# Mutating a nanobody against a gamma-butyrobetaine hydroxylase-like domain protein

The target is a gamma-butyrobetaine hydroxylase-like N-terminal domain-containing protein from Pseudomonadota: MNSASIQPVAVTDQRASQLLRIEWADGVISELPHSLLRTHCKCAECVAAQRAGQAVVQGSAITGIEMVGEHALNFKFADGHERGIFPWAYLRELGVA

The starting binder is a 124-residue nanobody: DVQLVESGGGLVQPGGSLRLSCAASGFTFSTYGMSWFRQAPGKEREFIGAIRSSIGLTYYAVSEKGRFTISRDNSKNTLYLQMNSLRPEDTAVYYCAAREDFDGGGLEDYADYWGQGTLVTVSS

Predicted starting complex, target first:
Amino acid sequence: MNSASIQPVAVTDQRASQLLRIEWADGVISELPHSLLRTHCKCAECVAAQRAGQAVVQGSAITGIEMVGEHALNFKFADGHERGIFPWAYLRELGVA
Amino acid sequence: DVQLVESGGGLVQPGGSLRLSCAASGFTFSTYGMSWFRQAPGKEREFIGAIRSSIGLTYYAVSEKGRFTISRDNSKNTLYLQMNSLRPEDTAVYYCAAREDFDGGGLEDYADYWGQGTLVTVSS
Repeated sequence: MNSASIQPVAVTDQRASQLLRIEWADGVISELPHSLLRTHCKCAECVAAQRAGQAVVQGSAITGIEMVGEHALNFKFADGHERGIFPWAYLRELGVA
Repeated sequence: DVQLVESGGGLVQPGGSLRLSCAASGFTFSTYGMSWFRQAPGKEREFIGAIRSSIGLTYYAVSEKGRFTISRDNSKNTLYLQMNSLRPEDTAVYYCAAREDFDGGGLEDYADYWGQGTLVTVSS
């Protein structure tokens, strides 16, 4: 899939349902639970915890969203985790599942 | 001098629709991220959403059902907020805001310039 078709046109944070909705330029809609996003964080802290065999994070609600340039989102989670960077391609990949 | 002037507010019945405009001058509109905020009586200002300058991406923090749509027309230096299925709790003063569209900034945290606001009243 080329990068032009992976570009988002709208992001809606549905806080009562704890879903992040992304509408993509090719018309696809992704609805990503906050818990899914939390459990799939690939920051260094999360990767290290995973490698150490620590318990799976139970998920957490999103409390803030930041743009990272034009390429990604950073989420702040209610459990205090805020270092994960989610590029558009990764967000699209998570929504396919 | 920078000016942001909101218009289009008024009285509307529940379930109705209203389109707000924000006319911008005094800066290069196409390079700024634009956002809408609202403030109901007795409440803190609430971020509604934003639209990026470069890719047109919109972000919404308060709408669960897609009732609000943000758009911009760079040829007219104008930001828009389309509000549908209005409810009494949408009664507020609505403000447009502008922020230089640089990396690393939170969409909800800060704006460089603010409009004076336009009142929307949804009466039951």

The target's site includes strand residues Val9 to Gln14, Ile65 to Met67 and Leu73, loop residues such as Pro8, Arg15, Gly69 and Glu70, and the helical Trp88. Numbering is sequential along each chain, not by an antibody scheme. All structures and outcomes here are computed; none comes from an experiment. Each round mutates the parent, the best design so far.

Round 1. What happens when the binder's CDR2 loop takes Tyr59 to Lys? Result: the variant is predicted to bind more weakly. An aromatic ring gives way to a flexible cation, but neither design can be placed reliably on the target, so contacts offer no explanation.

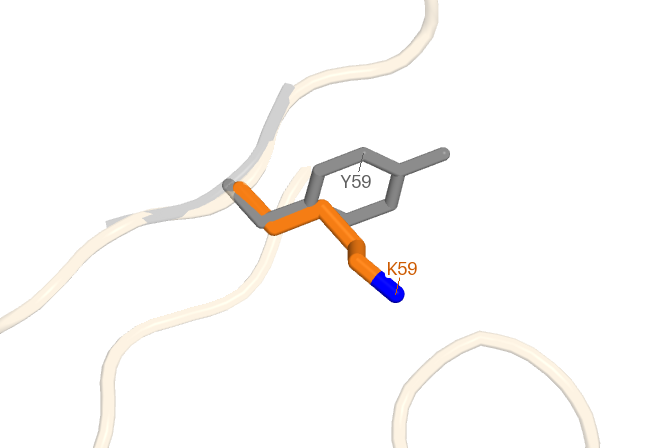
Tyr59 to Lys, old side chain gray and new orange, with no target residue (blue in close-ups) near enough to draw. Here and below, any dashes link polar atoms that lie close in one sampled model; only those that persist from model to model count as bonds in the text.

Round 2. How does removing a charge in CDR3, Glu108 to Gln, fare? Result: weaker binding is predicted, and the start remains the parent. Both placements are again uncertain, leaving the cause open.

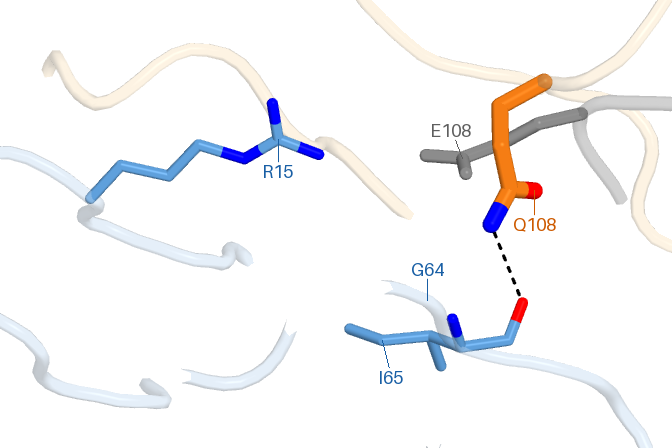
Glu108 to Gln, with target Arg15, Gly64 and Ile65.

Round 3. What about Arg52 to Asp in CDR2 with Asp103 to Gln in CDR3? Result: this pair is predicted to bind far more tightly and becomes the parent. The binder now takes a definite position, with Asp52 against target Met67 and Gln103 making no lasting contact. A shorter side chain may fit better at 52, but neither mutation is tested alone.

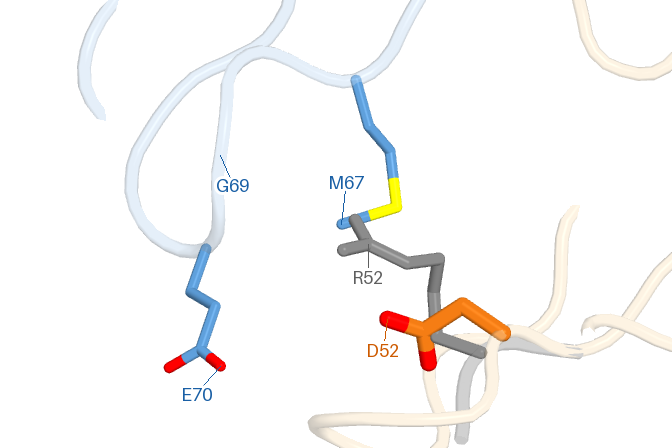
Arg52 to Asp, with target Met67, Gly69 and Glu70.

Round 4. What do two rings in CDR2 do, Ser54 to His and Leu57 to Tyr? Result: predicted binding is far weaker. The parent's Ser54 rests against target Glu70, and its Leu57 sits in a nonpolar patch of target Pro8, Val9, Ala10, Val11, Met67 and Trp88. The variant has no reliable placement, and either ring could be a poor fit.

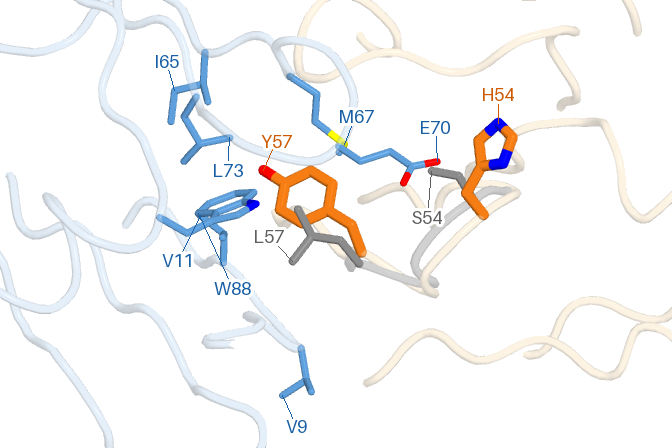
Ser54 to His and Leu57 to Tyr, overlaid near target Val9, Val11, Met67, Glu70 and Trp88.

Round 5. How does Leu57 to Ile combine with Gly105 to Tyr in CDR3? Result: the design is expected to bind far more weakly. Its position becomes uncertain. Isoleucine branches closer to the backbone and may suit the nonpolar patch less well, or tyrosine may crowd the spot where Gly105 grazes target Glu66.

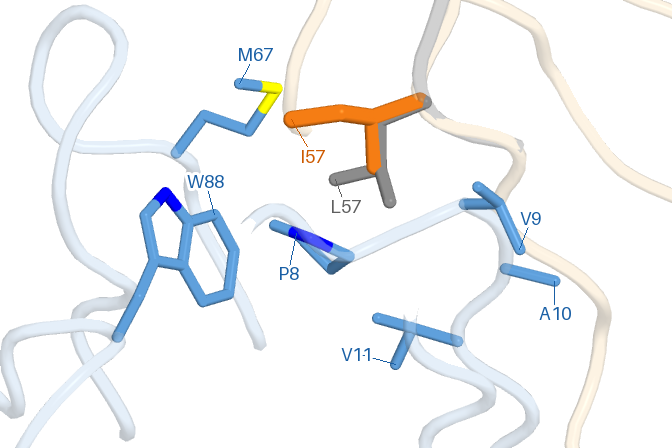
Leu57 to Ile, overlaid near target Pro8 to Val11, Met67 and Trp88.

Round 6. What follows from Ser54 to Asn with Leu107 to His in CDR3? Result: much weaker binding is predicted. The parent's Ser54 meets target Glu70, while its Leu107 only brushes target Ile65. With no dependable model of the variant, added bulk at 54 and added polarity at 107 both remain suspects.

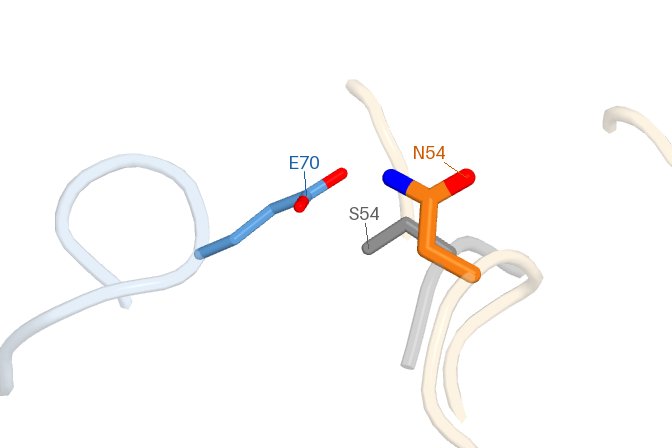
Ser54 to Asn, overlaid near target Glu70.

Round 7. What if Leu57 to Phe accompanies Tyr59 to Phe? Result: the variant is predicted to bind far more weakly. The parent's Tyr59 lies against target Val11 and Ile65 and hydrogen-bonds to Arg15. Losing its hydroxyl, or forcing a ring into Leu57's place, could explain why no clear binding position emerges.

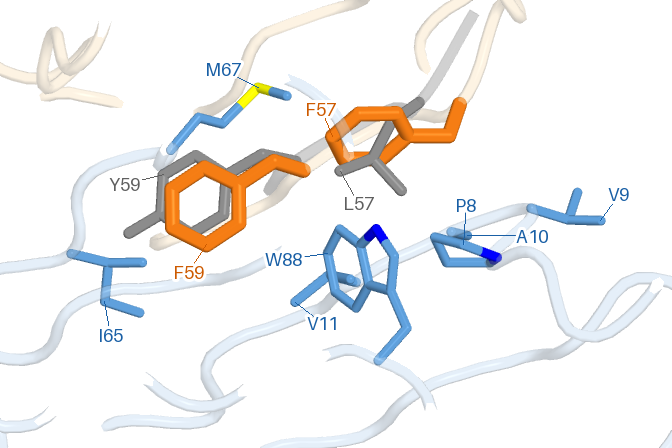
Leu57 to Phe and Tyr59 to Phe, with target Pro8 to Val11, Ile65, Met67 and Trp88.

Round 8. And Leu57 to Val alone? Result: modelled binding weakens sharply. The binder loses its defined placement, and here one mutation is responsible. Valine is nonpolar but shorter; since the variants with Ile, Phe and Tyr also lose, the patch around target Val11 and Trp88 probably needs leucine's particular shape.

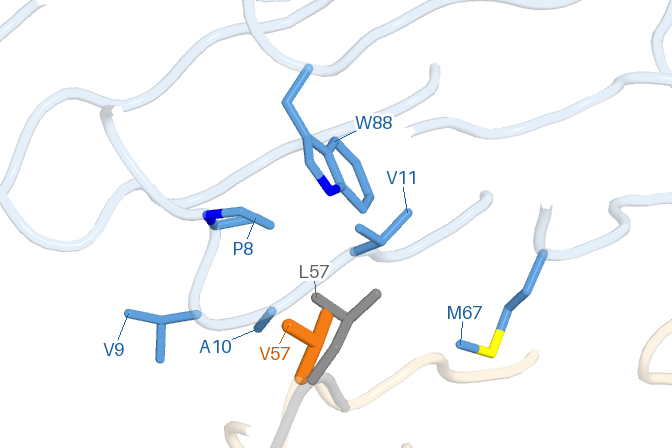
Leu57 to Val, with target Pro8 to Val11, Met67 and Trp88.

Round 9. What comes of Asp52 to Asn with Leu107 to Phe? Result: tighter binding is predicted, and both mutations enter the parent. Asn52 only skims target Met67, but Phe107 presses against Ile65 and Met67 and forms a backbone hydrogen bond with Ile65. The ring plausibly covers nonpolar surface that leucine hardly reaches, though this round cannot separate the two effects.

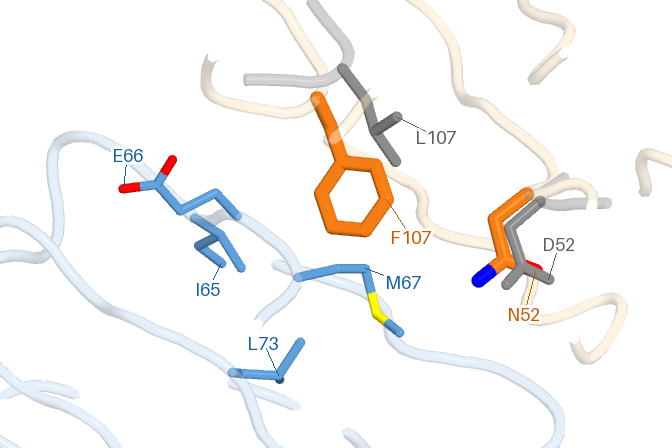
Asp52 to Asn and Leu107 to Phe, with target Ile65, Glu66, Met67 and Leu73.

Round 10. How does CDR2 respond to Gly56 to Val and Thr58 to Leu? Result: the binder is predicted to bind far more weakly. The parent's Gly56 grazes target Val9, while Thr58 pairs its backbone with target Val9 and Val11 and adds a side-chain hydrogen bond to Val9's backbone. Leucine cannot make that last bond and valine restricts the backbone, so either may account for the variant's uncertain placement.

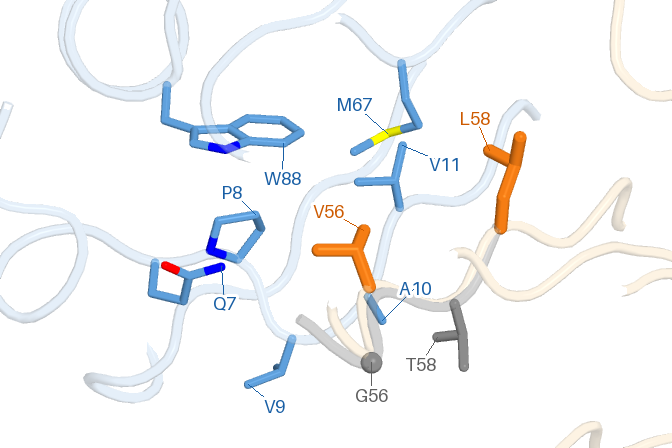
Gly56 to Val and Thr58 to Leu, with target Gln7 to Val11, Met67 and Trp88.

Round 11. What does Phe107 to Lys do? Result: computed affinity falls steeply. No reliable complex remains, probably because a charged, flexible chain is a poor substitute for a ring against the target's nonpolar Ile65 and Met67.

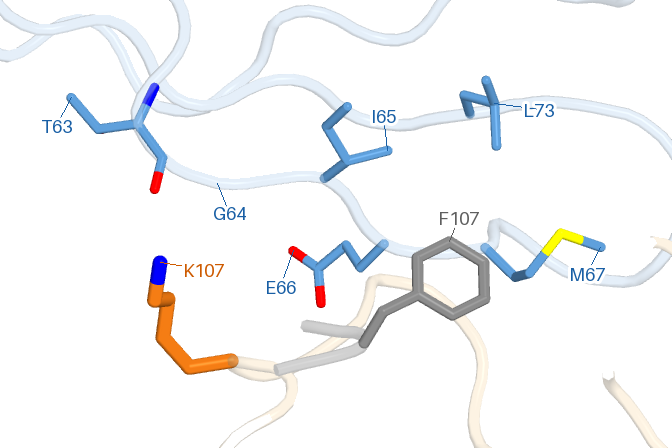
Phe107 to Lys, overlaid near target Thr63 to Met67 and Leu73.

Round 12. What about Ser54 to Thr with Tyr59 to Arg? Result: far weaker binding is expected. This parent's Tyr59 lies across target Val11, Asp13 and Ile65, and Ser54 still meets target Glu70. Arginine could in principle pair with Asp13, but the variant cannot be placed with confidence; the lost ring or threonine's extra methyl may be responsible.

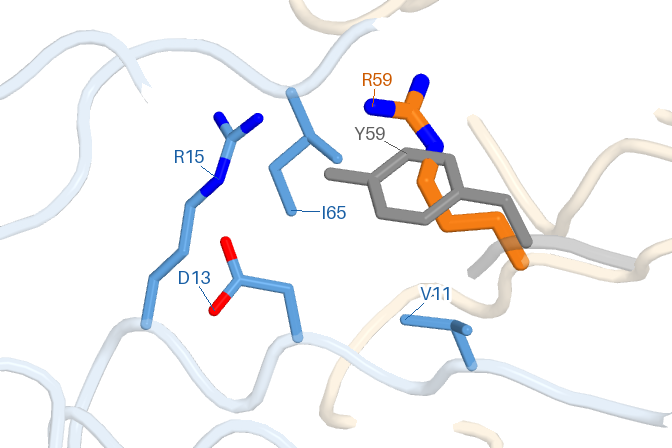
Tyr59 to Arg, with target Val11, Asp13, Arg15 and Ile65.

Round 13. How do Gly105 to Leu and Asp109 to Glu fare in CDR3? Result: the pair is predicted to bind more weakly. Where Gly105 brushes target Glu66, Leu105 reaches Leu73, and neither acid at 109 holds a contact. Binder Asn52 and Ile55 also settle against target Met67, and Tyr59 gains a hydrogen bond to target Arg15. These added contacts do not explain the loss.

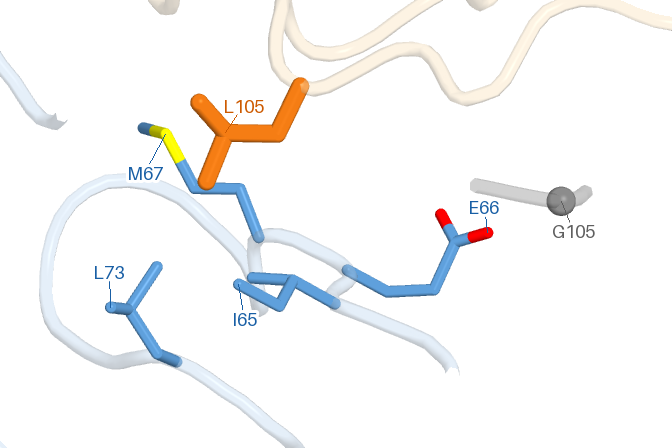
Gly105 to Leu, overlaid near target Ile65, Glu66, Met67 and Leu73.

Round 14. What happens with Asn52 to Asp and Gln103 to Gly? Result: the prediction is for much weaker binding. In this parent, Asn52 skims target Met67 and Gln103 hydrogen-bonds to the backbone of target Gly69. Glycine removes that side chain and may loosen CDR3, which would fit the variant's ill-defined position.

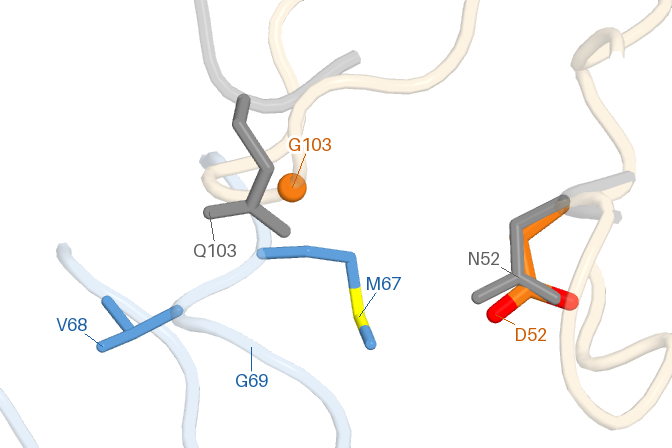
Asn52 to Asp and Gln103 to Gly, overlaid near target Met67, Val68 and Gly69.

Round 15. And Asn52 to Asp alone? Result: this variant is predicted to bind more tightly and becomes the parent. Asp52 sits more fully against target Met67, and binder Ile55 joins it there, though the contacts show no role for the charge. This points to Gln103 to Gly as the cause of round 14's loss, and to Phe107 as the source of round 9's gain.

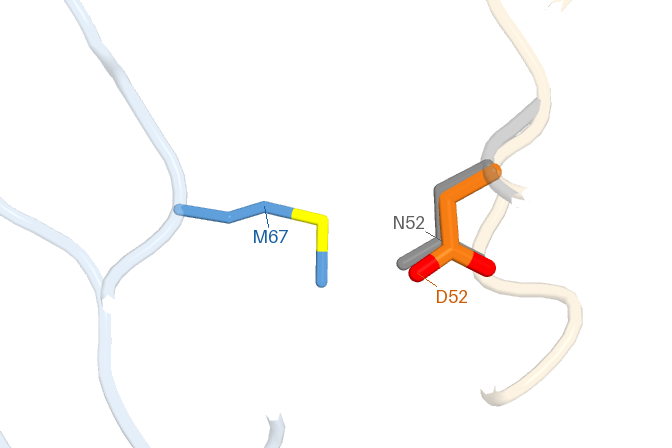
Asn52 to Asp, with target Met67.

Round 16. What if the ring moves one place along CDR3, through Gly106 to Phe and Phe107 to Asn? Result: predicted binding weakens, and the parent stays. Phe106 takes over the packing against target Ile65 and Met67, and its backbone hydrogen-bonds to Glu66. Binder Leu57 and Tyr59 also gain contacts with target Met67 and Arg15, respectively. Asn107, however, only grazes Glu66, and the lost backbone bond to Ile65 may outweigh these gains.

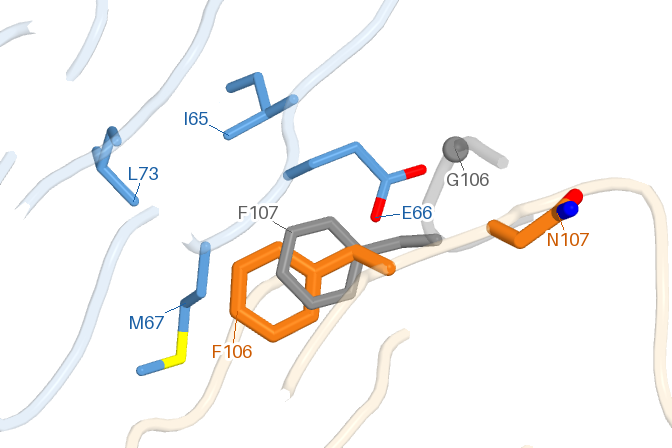
Gly106 to Phe and Phe107 to Asn, overlaid near target Ile65, Glu66, Met67 and Leu73.

The best design, from round 15, carries Arg52 to Asp, Asp103 to Gln and Leu107 to Phe. It has a confidently modelled interface and is predicted to bind far more tightly than the start.

Its sequence is: DVQLVESGGGLVQPGGSLRLSCAASGFTFSTYGMSWFRQAPGKEREFIGAIDSSIGLTYYAVSEKGRFTISRDNSKNTLYLQMNSLRPEDTAVYYCAAREDFQGGGFEDYADYWGQGTLVTVSS

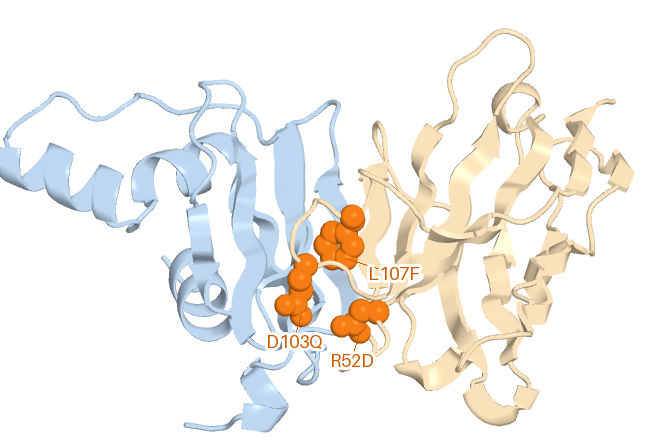
The final complex, target pale blue and binder pale orange, with side chains that differ from the start as orange spheres.

The predictions favor a binder that pairs its backbone with two stretches of this target. Binder Thr58 and framework residues Tyr60, Val62 and Ser63 run along target Val9 to Ala16, while binder Phe102, Gly105 and Phe107 hydrogen-bond along target Ile65 to Met67. Binder Glu108 adds a salt bridge to target Arg15.

The best-supported side-chain preferences are leucine at 57 for the nonpolar patch, phenylalanine at 107 over target Ile65 and Met67, aspartate rather than asparagine at 52, and glutamine rather than glycine at 103, beside target Met67 and Gly69. The predictions also favor keeping Ser54 and Gly56 small, Thr58's hydroxyl and Tyr59's ring, although that evidence comes mostly from paired mutations. They argue against reshaping Leu57, putting a positive charge at 59 or 107, and, less certainly, enlarging Gly105, even when that adds contacts.